# Nanobody variants against a NifU family protein

The target is a NifU family protein from Actinomycetes.

Target sequence: MSSPAAESAVLDGAFEKFRELMASDGYALNWSLTGRNRVVVEIVAGADACADCLVPLPVMEEVMSDALERTPYTLDHVVLPGGT

Starting nanobody, numbered sequentially along the chain: EVQLVESGGGVVQPGGSLRLSCAASGFTFSDYIMSWVRQAPGKGPEWVSSISGTDGLALYADSVKGRFTISRDNSKNTLYLQMNSLRPEDTALYYCARDKRDNPFIVSPEHFDHSSQGTLVTVSS

This is the structural model for those sequences.
């Protein structure tokens, strides 16, 4: 029974280093909840970032799931930049 | 001058094993993400595996996961790829590469700033 602010702090903390890494190369990392404790992670490529240069989806999903390991949340899925 | 020199390729039967090495010099090895890339005859480059500089995060392409192990020894400036349960489709020129970015999730070959010449691995009866 966490407040919304406490939930954001946990999830922002879990993804903080990945968000910073992604931002340095022009990608945004966003998370959202899609249920009680399920998290969707979206990676968005900026105008100058290569949309198809990231690791395959299963690899990214393993890493993001591991990032949530010590939290009460589980990964629902990851959305990678579209193939354009 | 940045140098990457690989070794350990050869001919092996299906199911066999090989260990590739990549000796690095001319830069602070532990600061860089290092990758293995392979290129089969007549095909484009295929990312195989990457390993972060200090925390040891290792990523693998699905085609090699469970069979290949990437490792590094920062005290010896050396990158390794242990290849087990080799299959004929693993036949390729294998080379190591230094990533010009700190982000281990970027694996496209155009983002590597240095690569070795490559060592041929042939898996054949």
């Amino acid at each position: 029974m966490s407040s919304p602010a406490a939930e954001s702090a946990v999830l922002d903390g879990a993804f903080e280093k990945f968000r910073e890494l992604m931002a340095s190369d022009g990608y945004a990392l966003n998370w959202s909840l899609t249920g009680r404790n399920r998290v969707v992670v979206e990676i968005v490529a900026g105008a100058d970032a290569c949309a198809d240069c990231l690791v395959p989806l299963p690899v990214m999903e393993e890493v993001m799931s591991d990032a949530l390991e010590r939290t009460p949340y589980t990964l629902d899925h990851v959305v990678l930049p579209g193939g354009t | 001058e940045v140098q990457l020199v690989e070794s350990g390729g050869g001919v092996v039967q299906p199911g066999g094993s090989l260990r590739l090495s990549c000796a690095a010099s001319g830069f602070t090895f532990s600061d860089y993400i290092m990758s293995w890339v392979r290129q089969a005859p007549g095909k484009g480059p295929e990312w195989v595996s990457s390993i972060s500089g200090t925390d040891g995060l290792a990523l693998y392409a699905d085609s090699v996961k469970g069979r290949f192990t990437i490792s590094r020894d920062n005290s010896k400036n050396t990158l390794y790829l242990q290849m087990n349960s080799l299959r004929p489709e693993d036949t390729a020129l294998y080379y190591c590469a230094r990533d010009k970015r700190d982000n281990p999730f970027i694996v496209s070959p155009e983002h590597f700033d240095h690569s070795s010449q490559g060592t041929l691995v042939t898996v054949s009866s």

All structures and effects described here are computed rather than measured, and real binding may differ.

## CDR3 near target Leu21, Asp25 and Cys53

The binder is altered by mutating aspartate 102 to threonine in its third complementarity-determining region (CDR3), and its predicted grip on the target stays about as it was. Both side chains only graze target Leu21, so removing the charge costs no evident interaction. The starting design remains the parent, meaning the best design so far and the one from which the next variant is made.

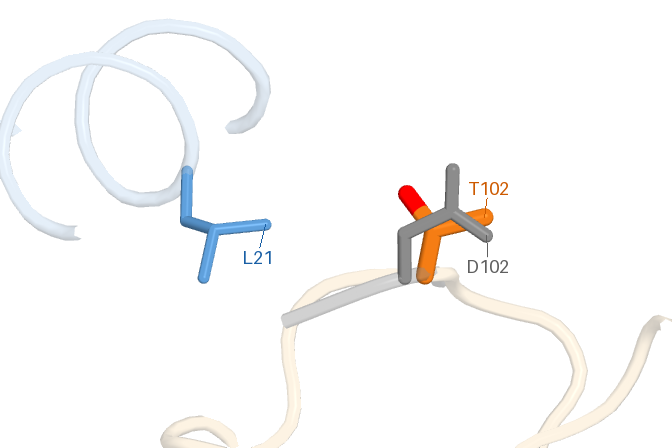
Aspartate 102 to threonine beside target Leu21, with the old side chain in gray, the new one in orange and the target residue in blue. These views use one predicted model apiece and draw its polar contacts as dashes; the description keeps to bonds found in a majority of the models.

Predicted binding after mutating serine 108 to glycine is essentially unchanged. Ser108 rests against Cys53, in a target loop, and the two share a backbone hydrogen bond. Gly108 makes only glancing contact with that cysteine, a loss that appears to cost little in this parent. Serine is retained.

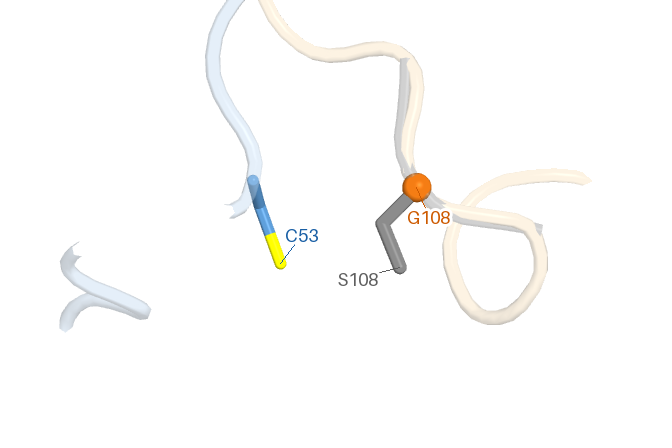
Serine 108 to glycine, with target Cys53.

In short, arginine 101 to serine is expected to improve binding. Arg101 lies against Asp25, on a target helix, and forms a salt bridge with it, whereas Ser101 offers the same residue a hydrogen bond. A salt bridge must repay the cost of immobilizing a long side chain and stripping water from its charges, so a compact hydroxyl may be the better bargain here. This variant becomes the parent.

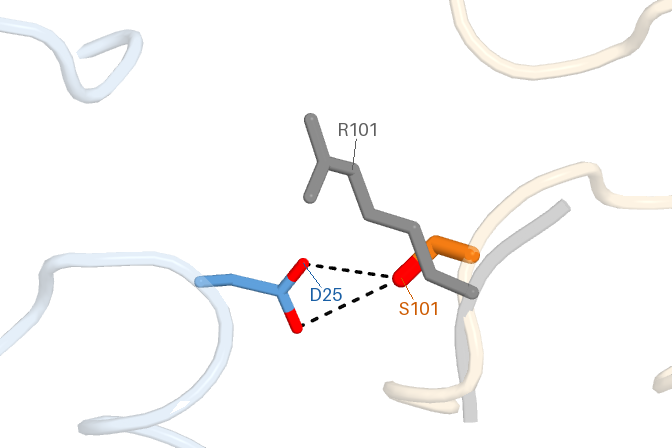
Arginine 101 to serine, with target Asp25.

## CDR2 and the middle of CDR3

With the mutation of threonine 54 to arginine, modelled binding is on par with that of the parent. Neither residue makes lasting contact with the target from this CDR2 position, so the added charge finds no steady partner there. Elsewhere, Ser101 loses its hydrogen bond to target Asp25 and Phe105 its packing against target Val55, without an evident penalty. The mutation is not carried forward.

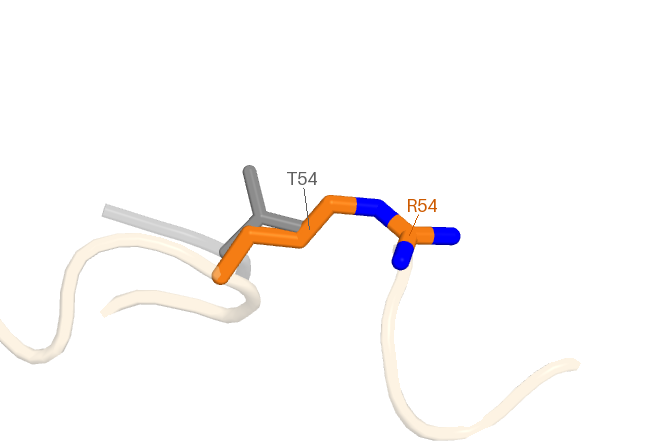
Threonine 54 to arginine, with no target residue near enough to be drawn.

In the phenylalanine 105 to lysine variant, the predicted interaction is greatly weakened. The parent's Phe105, in CDR3, nestles among target Phe18, Met22, Val55, Met60 and Val63, while its backbone forms a hydrogen bond with that of Val55. The variant cannot be placed reliably on the target, so its contacts are unknown. A likely cause is the cost of burying a charged amino group among nonpolar side chains. Phe105 stays.

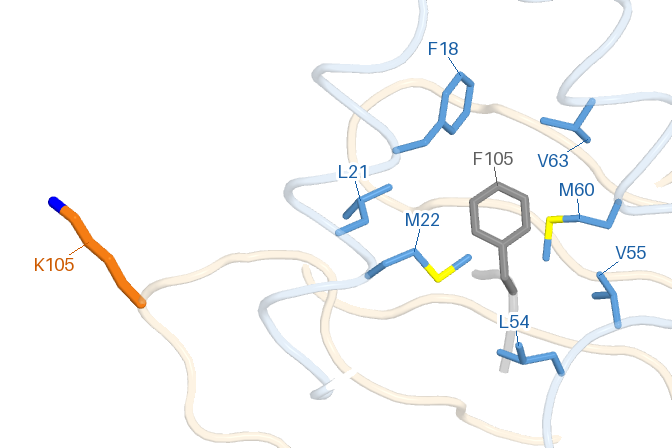
Phenylalanine 105 to lysine, laid onto the parent's pose among target Phe18, Leu21, Met22, Leu54, Val55, Met60 and Val63.

Set against the parent, the phenylalanine 105 to isoleucine variant is predicted to bind far more weakly. Again, no dependable bound arrangement emerges. Isoleucine is nonpolar, so hydrophobic character alone appears insufficient: its shorter, branched side chain probably cannot span the pocket that the flat ring fills. The parent is kept.

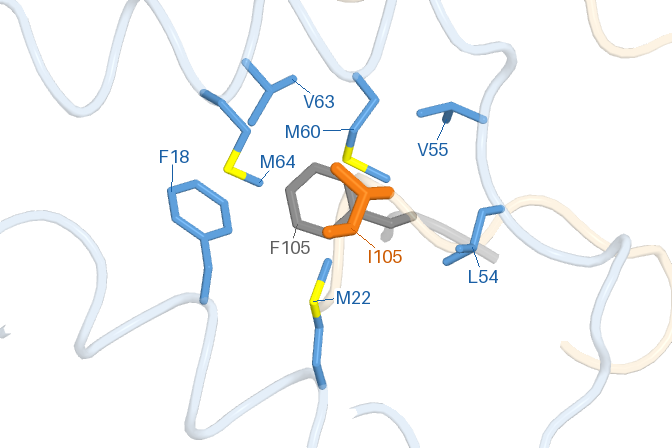
Phenylalanine 105 to isoleucine, with target Phe18, Met22, Leu54, Val55, Met60, Val63 and Met64.

The binder is next altered by mutating isoleucine 106 to glycine, and its computed grip is loosened sharply. Ile106 lies against target Asp25 and the strand residue Tyr27, whereas the variant has no trustworthy position on the target. Glycine removes the side chain that makes these contacts, and its flexibility may also unsettle the neighboring Phe105. Isoleucine is retained.

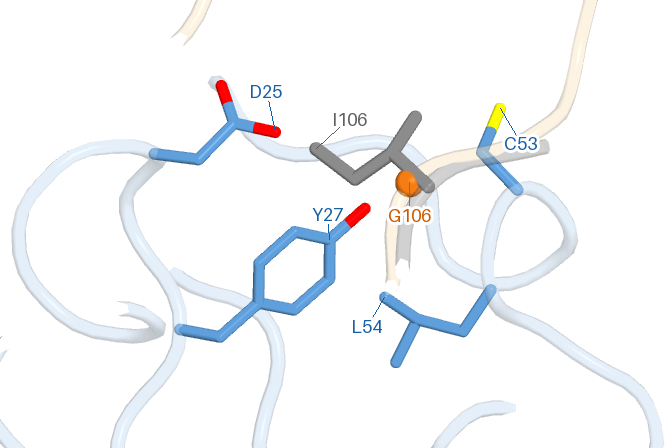
Isoleucine 106 to glycine, with target Asp25, Tyr27, Cys53 and Leu54.

## The CDR2 flank and CDR1

Predicted binding after mutating leucine 59 to methionine is reduced. Leu59, on the strand that follows the CDR2 loop, touches Val59 in a target helix. Methionine instead reaches target Val55 and Val63, and the binder's Phe105 loses its packing against Val55. The longer, more flexible chain may fit this surface less well, although it is also nonpolar. The variant is set aside.

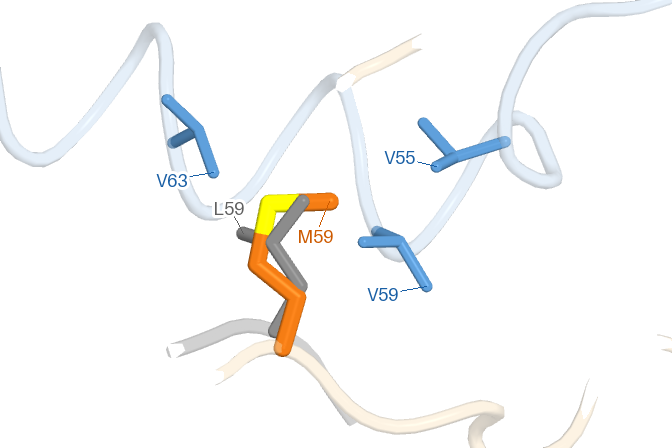
Leucine 59 to methionine, with target Val55, Val59 and Val63.

For leucine 59 to isoleucine, the expectation is worse binding. Ile59 gives up the contact with target Val59 and merely brushes Val55 and Val63, while the hydrogen bond from Ser101 to target Asp25 disappears. Isoleucine matches leucine in size but branches nearer the backbone. Taken with the methionine result, this suggests that shape matters at this position, and Leu59 stays.

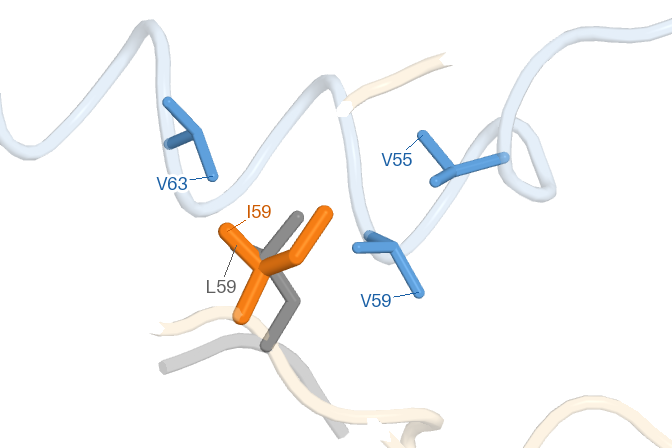
Leucine 59 to isoleucine, with target Val55, Val59 and Val63.

After mutating isoleucine 33 to threonine, modelled binding is better than that of the parent. Neither side chain holds a steady contact with the target from this CDR1 site, but other parts of the interface shift. Ile106 gains contact with target Cys53, and binder Asp62 comes close to the similarly charged target Glu62. Packing is lost between Leu59 and target Val59, and between Phe105 and target Val55. These mixed changes do not explain the gain. The variant, carrying Thr33 and Ser101, becomes the parent.

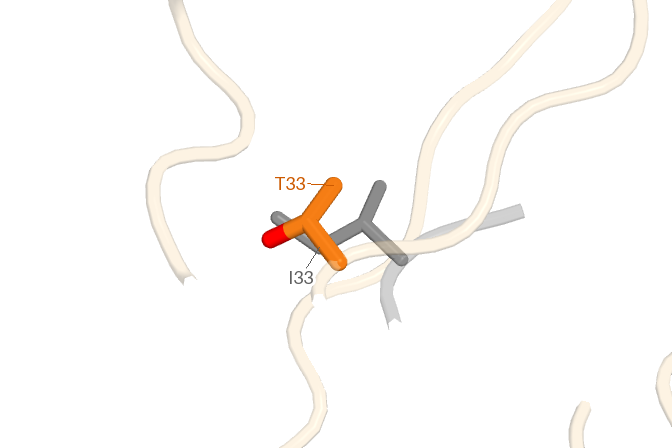
Isoleucine 33 to threonine, with no target residue near enough to be drawn.

## CDR3 along the target's helices and cysteine-bearing loop

In the serine 108 to tyrosine variant, the computed interaction is weakened. Tyr108 still leans on target Cys53 but lacks the backbone hydrogen bond that serine makes. Since the earlier glycine variant loses that bond without a predicted penalty, the bulk of the ring may be the greater problem so close to the target loop. The parent is unchanged.

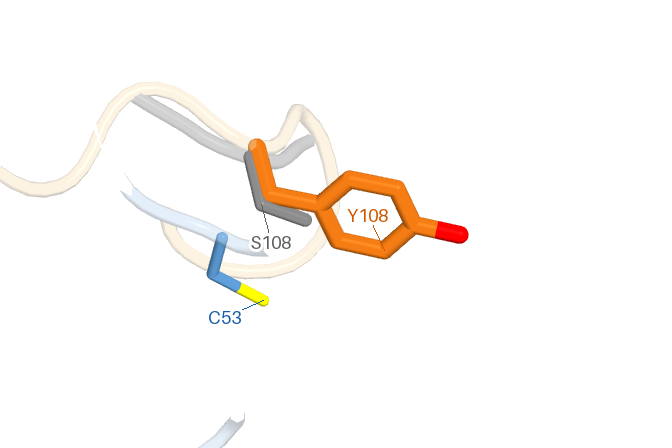
Serine 108 to tyrosine, with target Cys53.

Compared with the parent, the serine 101 to tyrosine variant is predicted to bind more weakly. The hydrogen bond to target Asp25 gives way to simple packing, and Ile106 loses contact with target Cys53. Arginine and tyrosine both press against Asp25 and both fare worse than serine, which suggests that a small hydrogen bond donor suits this site. Ser101 stays.

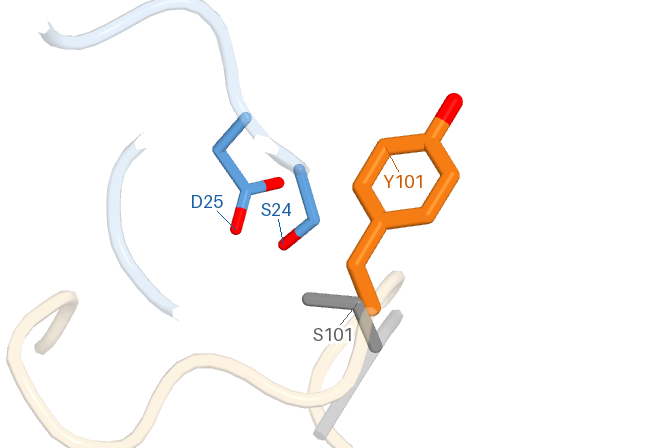
Serine 101 to tyrosine, with target Ser24 and Asp25.

Altering the binder by mutating histidine 111 to lysine loosens its predicted grip. In this parent His111 only skims target Asp25, and Lys111 finds no lasting partner despite the acidic residues nearby. Ile106 again loses contact with target Cys53, while binder Asp62 is no longer close to target Glu62. The histidine may help to shape CDR3, although the contacts leave the cause uncertain. It is retained.

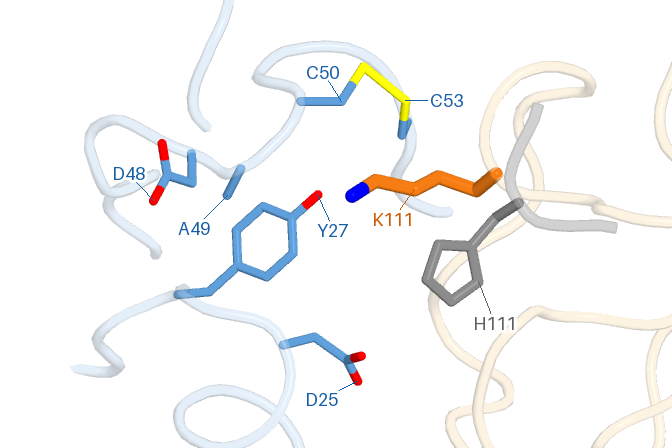
Histidine 111 to lysine, with target Asp25, Tyr27, Asp48, Ala49, Cys50 and Cys53.

Predicted binding after mutating serine 108 to glycine, now in a parent carrying Thr33 and Ser101, is improved. Gly108 gives up serine's packing against target Cys53 but this time keeps the backbone hydrogen bond. Meanwhile, Asn103 loses its hydrogen bond to the backbone of target Leu21 and its packing against Asp25. Glycine may let this version of CDR3 meet the target backbone with less strain. The same mutation is neutral in the starting design, so its effect appears to depend on the surrounding sequence. This variant becomes the parent.

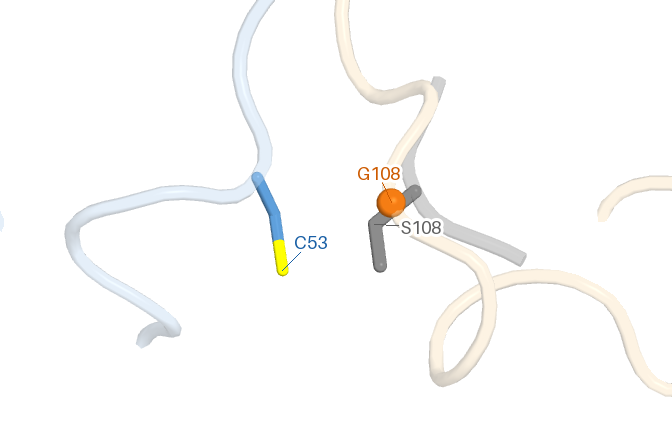
Serine 108 to glycine, shown beside target Cys53.

Put briefly, aspartate 102 to phenylalanine is expected to make binding much worse. Like aspartate, Phe102 scarcely reaches target Leu21. Elsewhere, Asn103 regains its hydrogen bond to the Leu21 backbone and His111 meets target Cys53, but Phe105 loses contact with Leu21 and Ile106 with Cys53. Because threonine is tolerated here in the starting design, the missing charge is an unlikely sole cause. A large nonpolar ring may instead distort the loop that presents Phe105 and Ile106. Asp102 is kept.

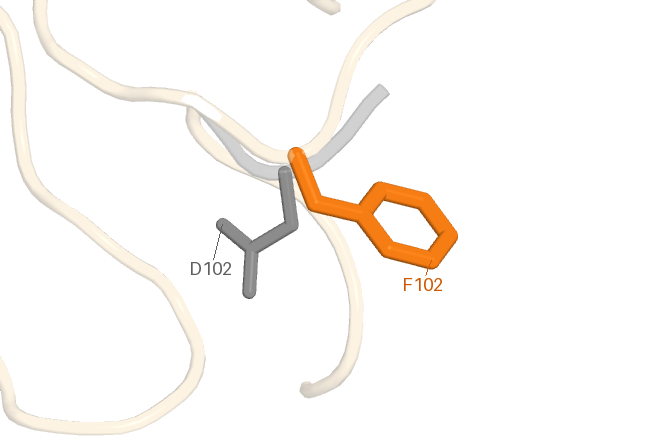
Aspartate 102 to phenylalanine, with no target residue near enough to be drawn.

With the mutation of valine 107 to proline, computed binding is about level with that of the parent. Val107 forms a backbone hydrogen bond with target Cys53 and sits against Val55. Proline, which has no amide hydrogen to donate, loses the bond but touches both Leu54 and Val55, and Ile106 gains contact with target Met22. The added nonpolar packing plausibly offsets the missing bond. The parent keeps its valine.

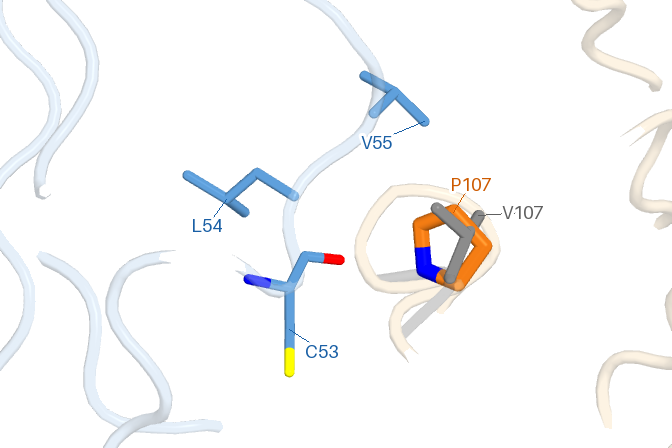
Valine 107 to proline, with target Cys53, Leu54 and Val55.

In the phenylalanine 105 to tryptophan variant, the predicted interaction is weakened. Trp105 preserves the contacts with target Phe18, Leu21, Met22 and Val63 and the backbone hydrogen bond with Val55, but no longer rests on Met60. A salt bridge from binder Asp55 to target Lys17 and a contact between Ile106 and target Met22 appear without making up the difference. The penalty is milder than for lysine or isoleucine, suggesting that the pocket prefers an aromatic ring but fits the larger indole imperfectly. Phe105 stays.

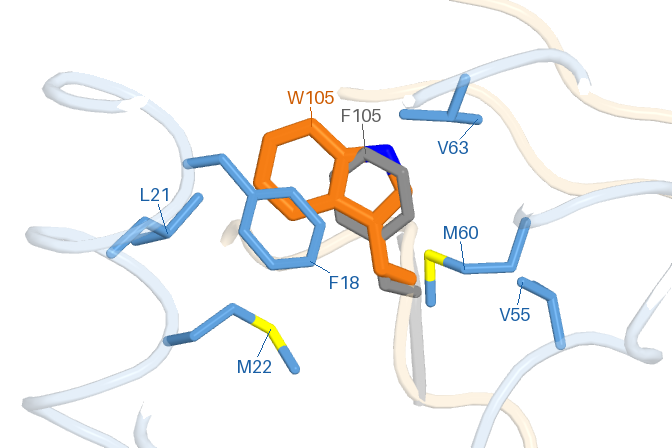
Phenylalanine 105 to tryptophan, with target Phe18, Leu21, Met22, Val55, Met60 and Val63.

## The interface as a whole

The best design of the series combines isoleucine 33 to threonine, arginine 101 to serine and serine 108 to glycine, and is predicted to bind far better than the starting nanobody.

Its sequence is: EVQLVESGGGVVQPGGSLRLSCAASGFTFSDYTMSWVRQAPGKGPEWVSSISGTDGLALYADSVKGRFTISRDNSKNTLYLQMNSLRPEDTALYYCARDKSDNPFIVGPEHFDHSSQGTLVTVSS

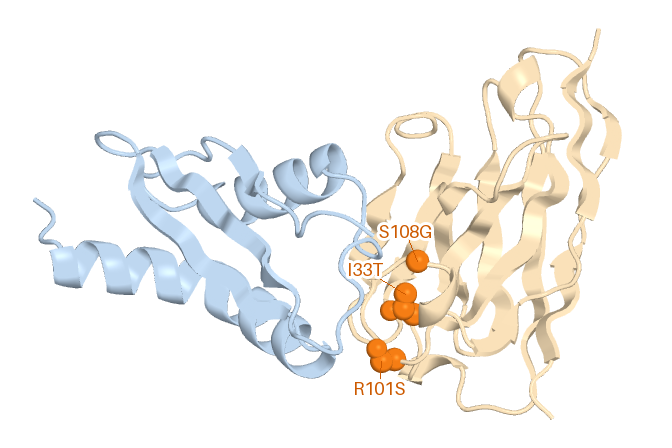
The final complex, with the target in pale blue, the binder in pale orange and the side chains that differ from the start as orange spheres.

This interface is modelled with confidence and is carried mainly by CDR3. The predictions favor phenylalanine at binder position 105, in the pocket formed by target Phe18, Leu21, Met22, Met60 and Val63, and a substantial nonpolar side chain such as isoleucine at 106, against target Asp25, Tyr27 and Cys53. Backbone hydrogen bonds fasten this segment to the target loop, from Phe105 to Val55 and from Val107 and Gly108 to Cys53. Nearby, Asn103 touches target Leu21 and forms a hydrogen bond with Asp25.

Around this core, the predictions favor a small polar residue at 101, histidine at 111, threonine at 33 and, alongside Thr33 and Ser101, glycine at 108. Leucine is preferred at 59, where it meets target Val59 in the final model. Binder Trp47 lies against target Val55, Pro56 and Val59, and Lys65 forms a salt bridge with target Glu62, although no variant tests either residue.

The changes to avoid most, according to the predictions, are a charged or smaller aliphatic residue at 105, removal of the side chain at 106 and a bulky aromatic ring at 102. Tryptophan at 105, tyrosine at 101 or 108, lysine at 111 and methionine or isoleucine at 59 carry lesser but clear predicted costs.